# Design review: a nanobody against a PqqD family chaperone

Target, a PqqD family peptide modification chaperone from Pontixanthobacter (possibly one domain of it): MSAIRKASGEFIETDVDDETIIVSLASGELFSVKETGLAIWKLIDGSRDRGQLITALSAAYSVDETEIAYDIDAFLTDAARAGLLA

Starting nanobody: QVQLQESGGGLVQAGGSLRLSCKASGILVRDFNVTWYRQAPGKERELVALITTRGDTTTVDSVKGRFTISRDNVQNTVYLEMNNLKPEDTAVYYCNAETPRYHWGYWGQGTQVTVSS

The two are predicted to dock like this:
């Protein structure tokens, strides 16, 4: 599967303390990510497909791949719906 | 498109009451941890009250006994009942809805509450 990429140029992001605030340039909608969501967001750098994201986060959090895959899929759905993924 | 719309703010005398509403579309509020925050000029944003997906509620000590958070799943709305309002409650109040497992959050635009002495 192809690597997952951010839609650079379609949003602005700013780090505030332990979270990242994301503003869609197209819609003006405001999102935030922190904790597990921020970890997923940071790993979406164009180098990893879905399986590689799951493996990386499963290892980082010492959790079963099946469990973290559910959360990763839900996150990717939210991010895609928001226009943040290429 | 997900939208959180705060309403119910305004100008009120000290000792008065207001009810803030956070109406959601594009999501079901029952699936999110929903928090009211407030931010006064020159101050940091602070948590005021939280209702979890399970329905458990928490309020900060400064508003304990005066503010109550609740959820109406039929209207898809979270409320903040504010009683015995004080000038120090003056702030912009924001609604935040956050997924409980991976902490993806949506924010409303805020509603101004002004309490005159």
């Amino acid at each position: 599967m192809s690597a997952i990429r951010k839609a650079s140029g379609e949003f602005i992001e700013t780090d505030v303390d332990d979270e990242t605030i994301i503003v869609s340039l197209a819609s003006g909608e405001l999102f935030s990510v922190k904790e597990t969501g921020l970890a997923i967001w940071k790993l979406i750098d164009g180098s990893r497909d879905r399986g590689q994201l799951i493996t990386a986060l499963s290892a980082a959090y010492s959790v079963d791949e099946t469990e973290i895959a559910y959360d990763i899929d839900a996150f990717l759905t939210d991010a895609a719906r928001a226009g943040l993924l290429a | 498109q997900v939208q959180l719309q705060e309403s119910g703010g305004g100008l009120v005398q000290a000792g008065g009451s207001l009810r803030l509403s956070c109406k959601a579309s594009g999501i079901l509020v029952r699936d999110f941890n929903v928090t009211w925050y407030r931010q006064a000029p020159g101050k940091e944003r602070e948590l005021v009250a939280l209702i979890t997906t399970r329905g458990d509620t928490t309020t900060v000590d400064s508003v304990k006994g005066r503010f109550t958070i609740s959820r109406d799943n039929v209207q898809n709305t979270v409320y903040l009942e504010m009683n015995n309002l004080k000038p120090e409650d003056t702030a912009v109040y924001y609604c935040n809805a956050e997924t409980p497992r991976y902490h993806w959050g949506y924010w409303g635009q805020g509603t101004q509450v002004t309490v005159s002495s």

Residues are numbered sequentially along each chain, not by an antibody scheme. Every structure, and every gain or loss in binding, was a computational estimate rather than a measurement.

## The site

The site combined a target strand, E29 to V33, the loop at K34 and E35, and a helix carrying D71, A74, F75 and D78. In the starting model, the binder's CDR3 made backbone hydrogen bonds from Y102, H103 and G105 to target G37, K34 and S32, respectively. Binder W104 lay between strand and helix, while binder R45, E98 and R101 formed salt bridges.

Each variant was built on the working design, the best at that point, and compared with it.

## CDR1, CDR2 and the periphery

The binder with F32→H and T58→I was predicted to bind less avidly than the starting design. Neither position, in CDR1 and CDR2 respectively, touched the target steadily before or after. Hydrogen bonds to target E29 and R81 and a salt bridge to E67 disappeared while other contacts formed, so any cause was probably indirect.

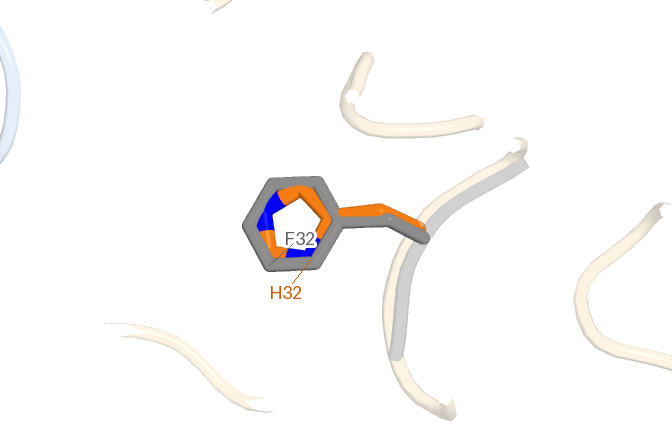
Binder F32→H, with no target residue near enough to draw; close-ups show old side chains in gray, new ones in orange and target residues in blue. Here and below, any dashes link polar atoms that lie close in one sampled model; some don't hold up in repeat predictions, and the text doesn't count them.

## CDR3 along the strand and helix

The computed effect of G105→M with Y106→G was a large reduction in binding. Binder G105 had paired with the backbone of target S32, and Y106 had rested on target F31. The variant could not be placed reliably, so crowding at the strand and loss of aromatic packing were only plausible explanations.

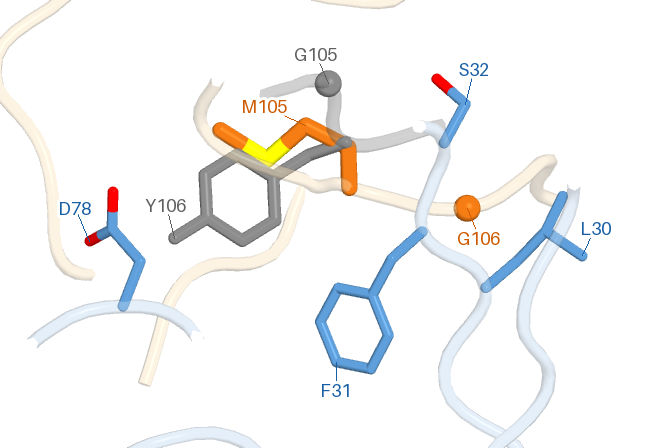
G105→M and Y106→G laid onto the earlier pose, with target L30, F31, S32 and D78.

W104→K with Y106→M greatly destabilized the modelled complex, leaving no dependable pose. Binder W104 had occupied a largely hydrophobic pocket lined by target F31, V33, F75, A79 and L84. Burying a charge there would probably be costly, though the loss of the Y106 ring could also have mattered.

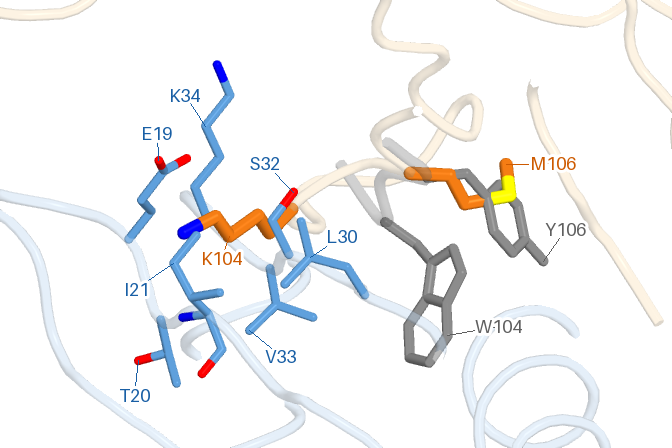
W104→K and Y106→M laid onto the earlier pose, with target E19, L30, S32, V33 and K34.

G26→L with R101→K was predicted to make a looser binder. The backbone hydrogen bond from binder position 26 to target R81 gave way to a glancing contact. Binder K101 still lay against target D71 but lacked arginine's salt bridges to E67 and D71, suggesting that the broader guanidinium group spanned those acids better.

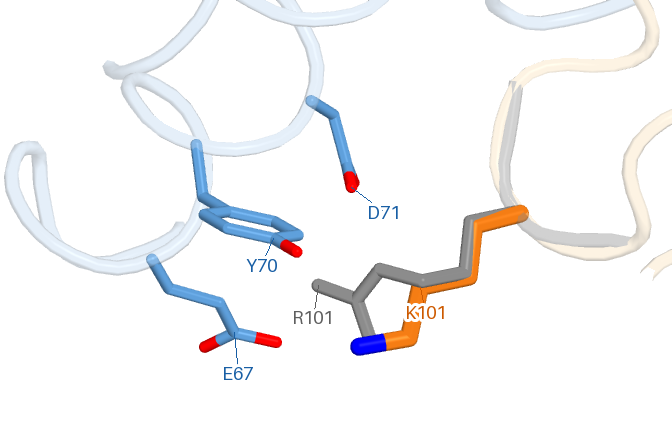
R101→K beside target E67, Y70 and D71.

With Y102→M and W104→I, the binder was expected to bind far less avidly than the working design. Binder Y102 had lain along the target helix and hydrogen-bonded to its D78. No trustworthy pose emerged, but methionine lacks that hydroxyl, and isoleucine may have underfilled the pocket.

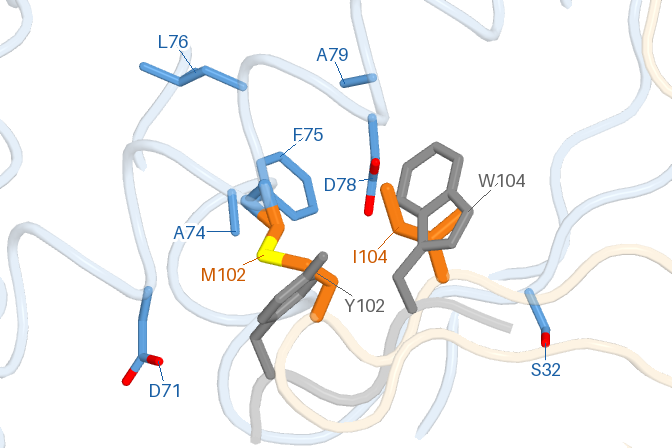
Y102→M and W104→I near target S32, D71, A74, F75 and D78.

The predicted effect of W104→Q with G105→Q was a steep drop in binding. One glutamine replaced the pocket's aromatic ring with a polar amide, and the other added bulk opposite target S32. Either might explain why the binder found no settled position.

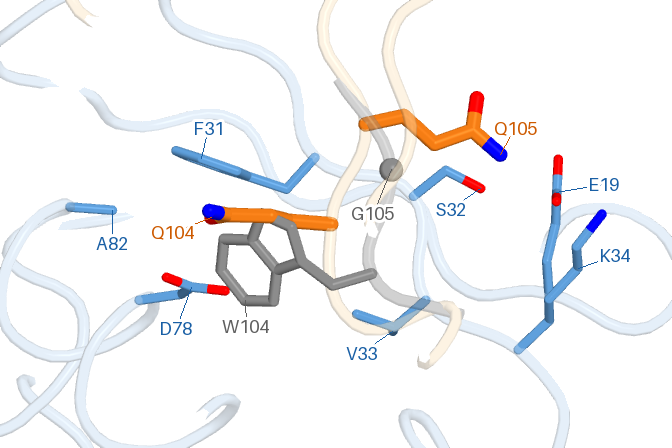
W104→Q and G105→Q near target F31, S32, V33 and D78.

## The K34 loop and the adjoining pocket

G26→Y with H103→L strongly destabilized the computed complex. Binder H103 had leaned on target K34 and E35, a charged surface that may suit leucine poorly, and binder G26 had hydrogen-bonded to target R81. Without a reliable pose, the cause remained open.

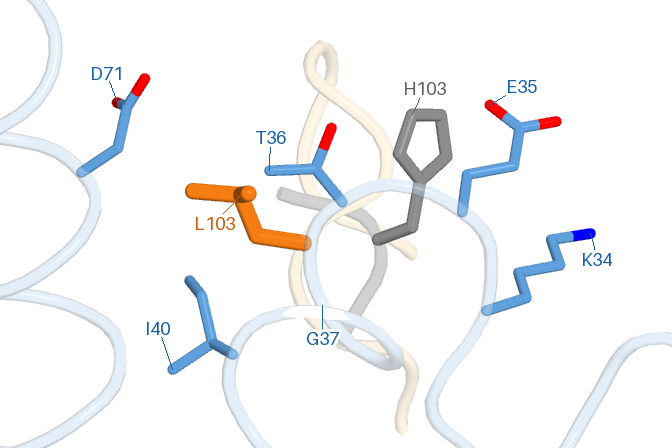
H103→L beside target K34, E35, T36 and G37.

N96→H with Y102→R gave a much looser binder in the prediction, with no convincing placement. Binder N96 had only grazed target S32, which made the well-connected Y102 the likelier loss. The nearby target acids D71 and D78 were apparently not enough to rescue a variant with arginine there.

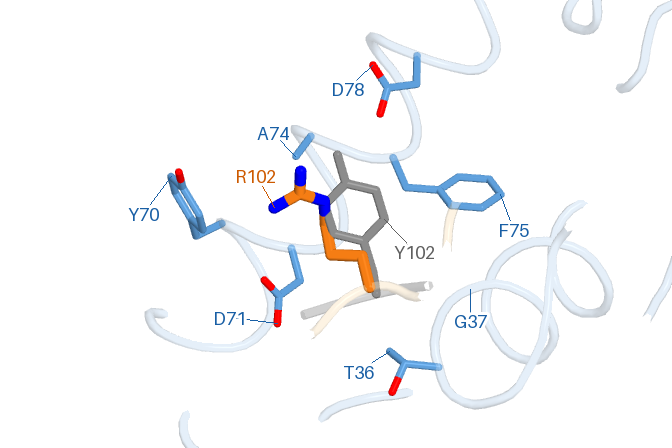
Y102→R near target G37, D71, A74, F75 and D78.

The binder carrying H103→G and W104→F was predicted to bind less avidly than the working design. F104 kept the pocket contacts except that with target A82. Binder G103 retained its backbone bond to target K34 but lost the packing against K34 and E35, and glycine may also have made the loop too flexible.

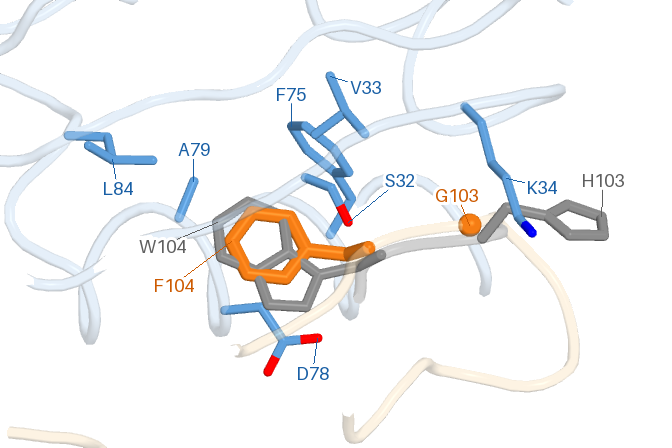
H103→G and W104→F with target V33, K34, F75, A79 and L84.

The modelled effect of T99→I with G105→H was a large loss of binding. Binder T99 had only brushed target D78, whereas G105 had been bonded to the target strand. The new pose was uncertain; a histidine ring may have obstructed that pairing, or isoleucine may have sat badly beside the acid.

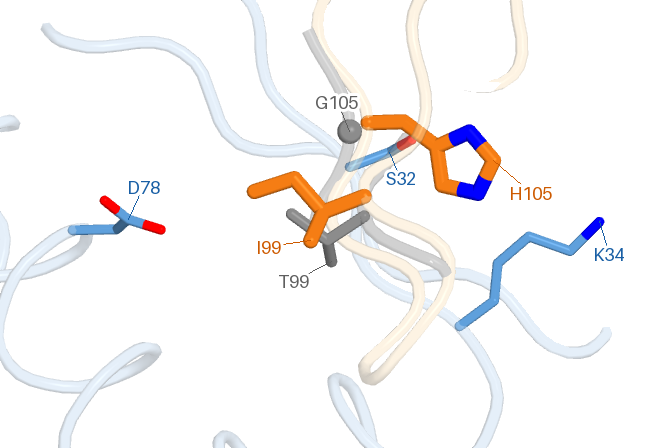
T99→I and G105→H near target S32, K34 and D78.

Y102→K with G105→D severely destabilized the predicted complex, and no clear binding mode remained. The pair removed tyrosine's contacts with the target helix and put a carboxylate beside the backbone bond to target S32. Stripping water from either new charge could have been costly.

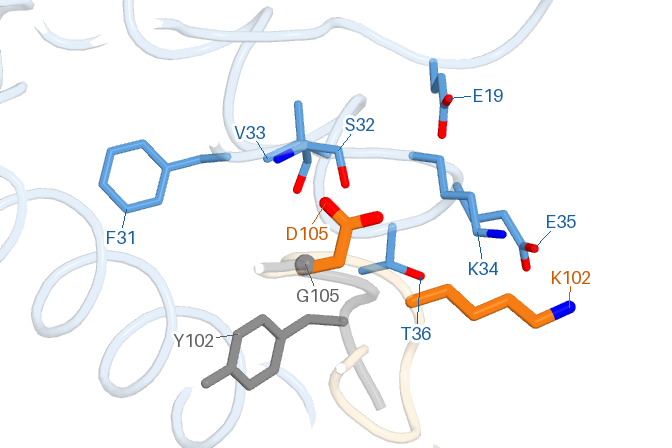
Y102→K and G105→D laid onto the earlier pose, with target E19 and F31 through T36.

Y102→A with Y106→F was expected to make a far looser binder, and yielded no credible pose. Phenylalanine preserved the ring that had met target F31, so suspicion fell more on alanine, which could not replace the Y102 hydrogen bond to target D78. Both hydroxyls were removed together, however.

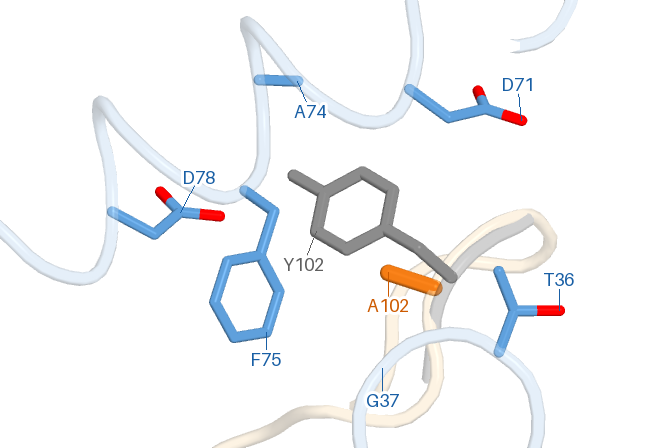
Y102→A laid onto the earlier pose, with target G37, D71, A74, F75 and D78.

With H103→A and W104→F, the binder was predicted to bind more avidly, and this variant became the working design. Binder A103 kept both the backbone bond to target K34 and the packing on K34 and E35, while F104 occupied the pocket. Binder Y106 gained a hydrogen bond to target D78, and Y102 added contacts with target T36 and A74.

The earlier F104 variant differed only in having glycine at 103, so alanine was the better residue in that pairing. Its methyl group probably supplied enough packing while restraining the backbone. The contribution of F104 itself was not isolated.

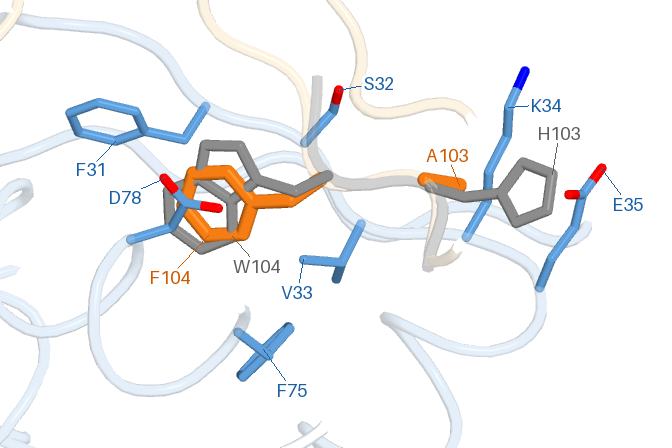
H103→A and W104→F with target F31, V33, K34, E35 and F75.

## Around target D78 and S32

Judged against this new working design, the computed effect of Y102→V with Y106→A was a large reduction in binding. Both binder tyrosines had hydrogen-bonded to target D78, and Y106 had also covered target F31. Neither replacement side chain could supply those bonds, which may explain the lack of a well-defined pose.

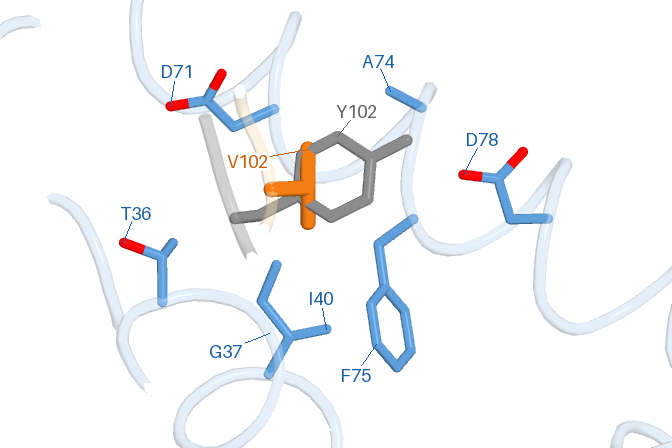
Y102→V near target T36, G37, A74, F75 and D78.

V34→N with G105→S stabilized the modelled complex, and both substitutions were carried forward. Binder S105 kept the backbone bond to target S32, suggesting room for a small side chain. Binder position 34 made no steady target contact in either form, although binder Q3 gained a hydrogen bond to target E29. The contacts did not reveal which substitution helped.

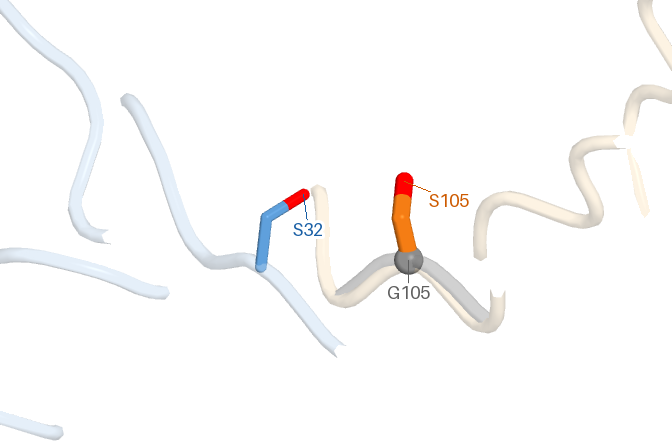
G105→S beside target S32.

F32→H with Y102→S was predicted to make a tighter binder, and both entered the working design. Binder S102 gave up packing on target T36 and D71 but still touched A74 and F75 and hydrogen-bonded to G37 and D78. Nearby, binder T99 gained a hydrogen bond to target D78 and binder R101 one to the backbone of target E67. The salt bridge from binder R45 to target E19 formed again, while the Q3 bond was lost.

Serine was the only replacement tried at 102 that retained a hydroxyl, suggesting that this group mattered more than the ring. Binder H32 had no steady target contact, but an indirect contribution could not be excluded.

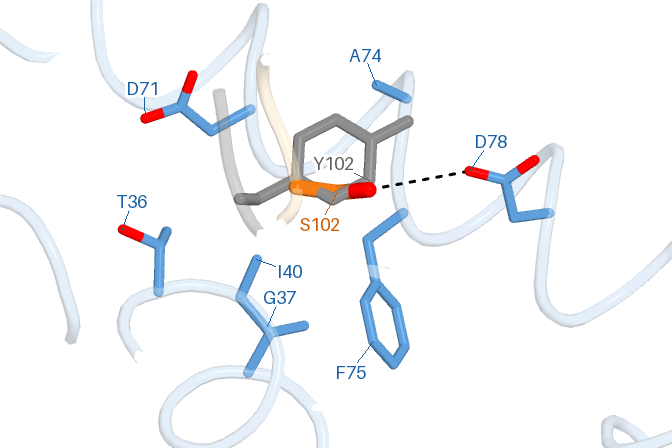
Y102→S near target G37, D71, A74, F75 and D78.

## The whole interface

The best design carried F32→H, V34→N, Y102→S, H103→A, W104→F and G105→S, and was predicted to bind far better than the start.

Final sequence: QVQLQESGGGLVQAGGSLRLSCKASGILVRDHNNTWYRQAPGKERELVALITTRGDTTTVDSVKGRFTISRDNVQNTVYLEMNNLKPEDTAVYYCNAETPRSAFSYWGQGTQVTVSS

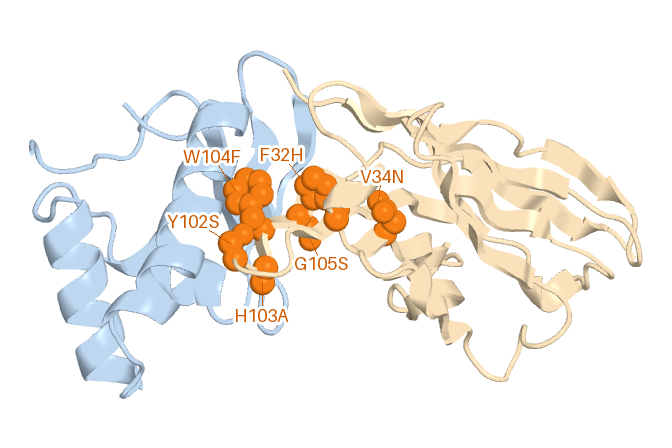
The final complex, with the target in pale blue, the binder in pale orange and the side chains changed from the start as orange spheres.

The predictions favored a CDR3 whose backbone bonded to target S32, K34 and G37, with an aromatic residue at binder position 104 in the pocket between strand and helix. Around that anchor they favored a hydroxyl at 102 for target D78, alanine at 103, and a small residue, serine or glycine, at 105. The best design also kept R101 against target E67 and D71, E98 against target K34, Y106 across target F31 and D78, and W107 along the strand.

They disfavored non-aromatic residues at 104, larger or charged ones at 105, glycine or leucine at 103, lysine at 101, and loss of the hydroxyl at 102 or the tyrosine at 106. Because the substitutions came in pairs, most of these preferences were inferences, best supported where several variants agreed.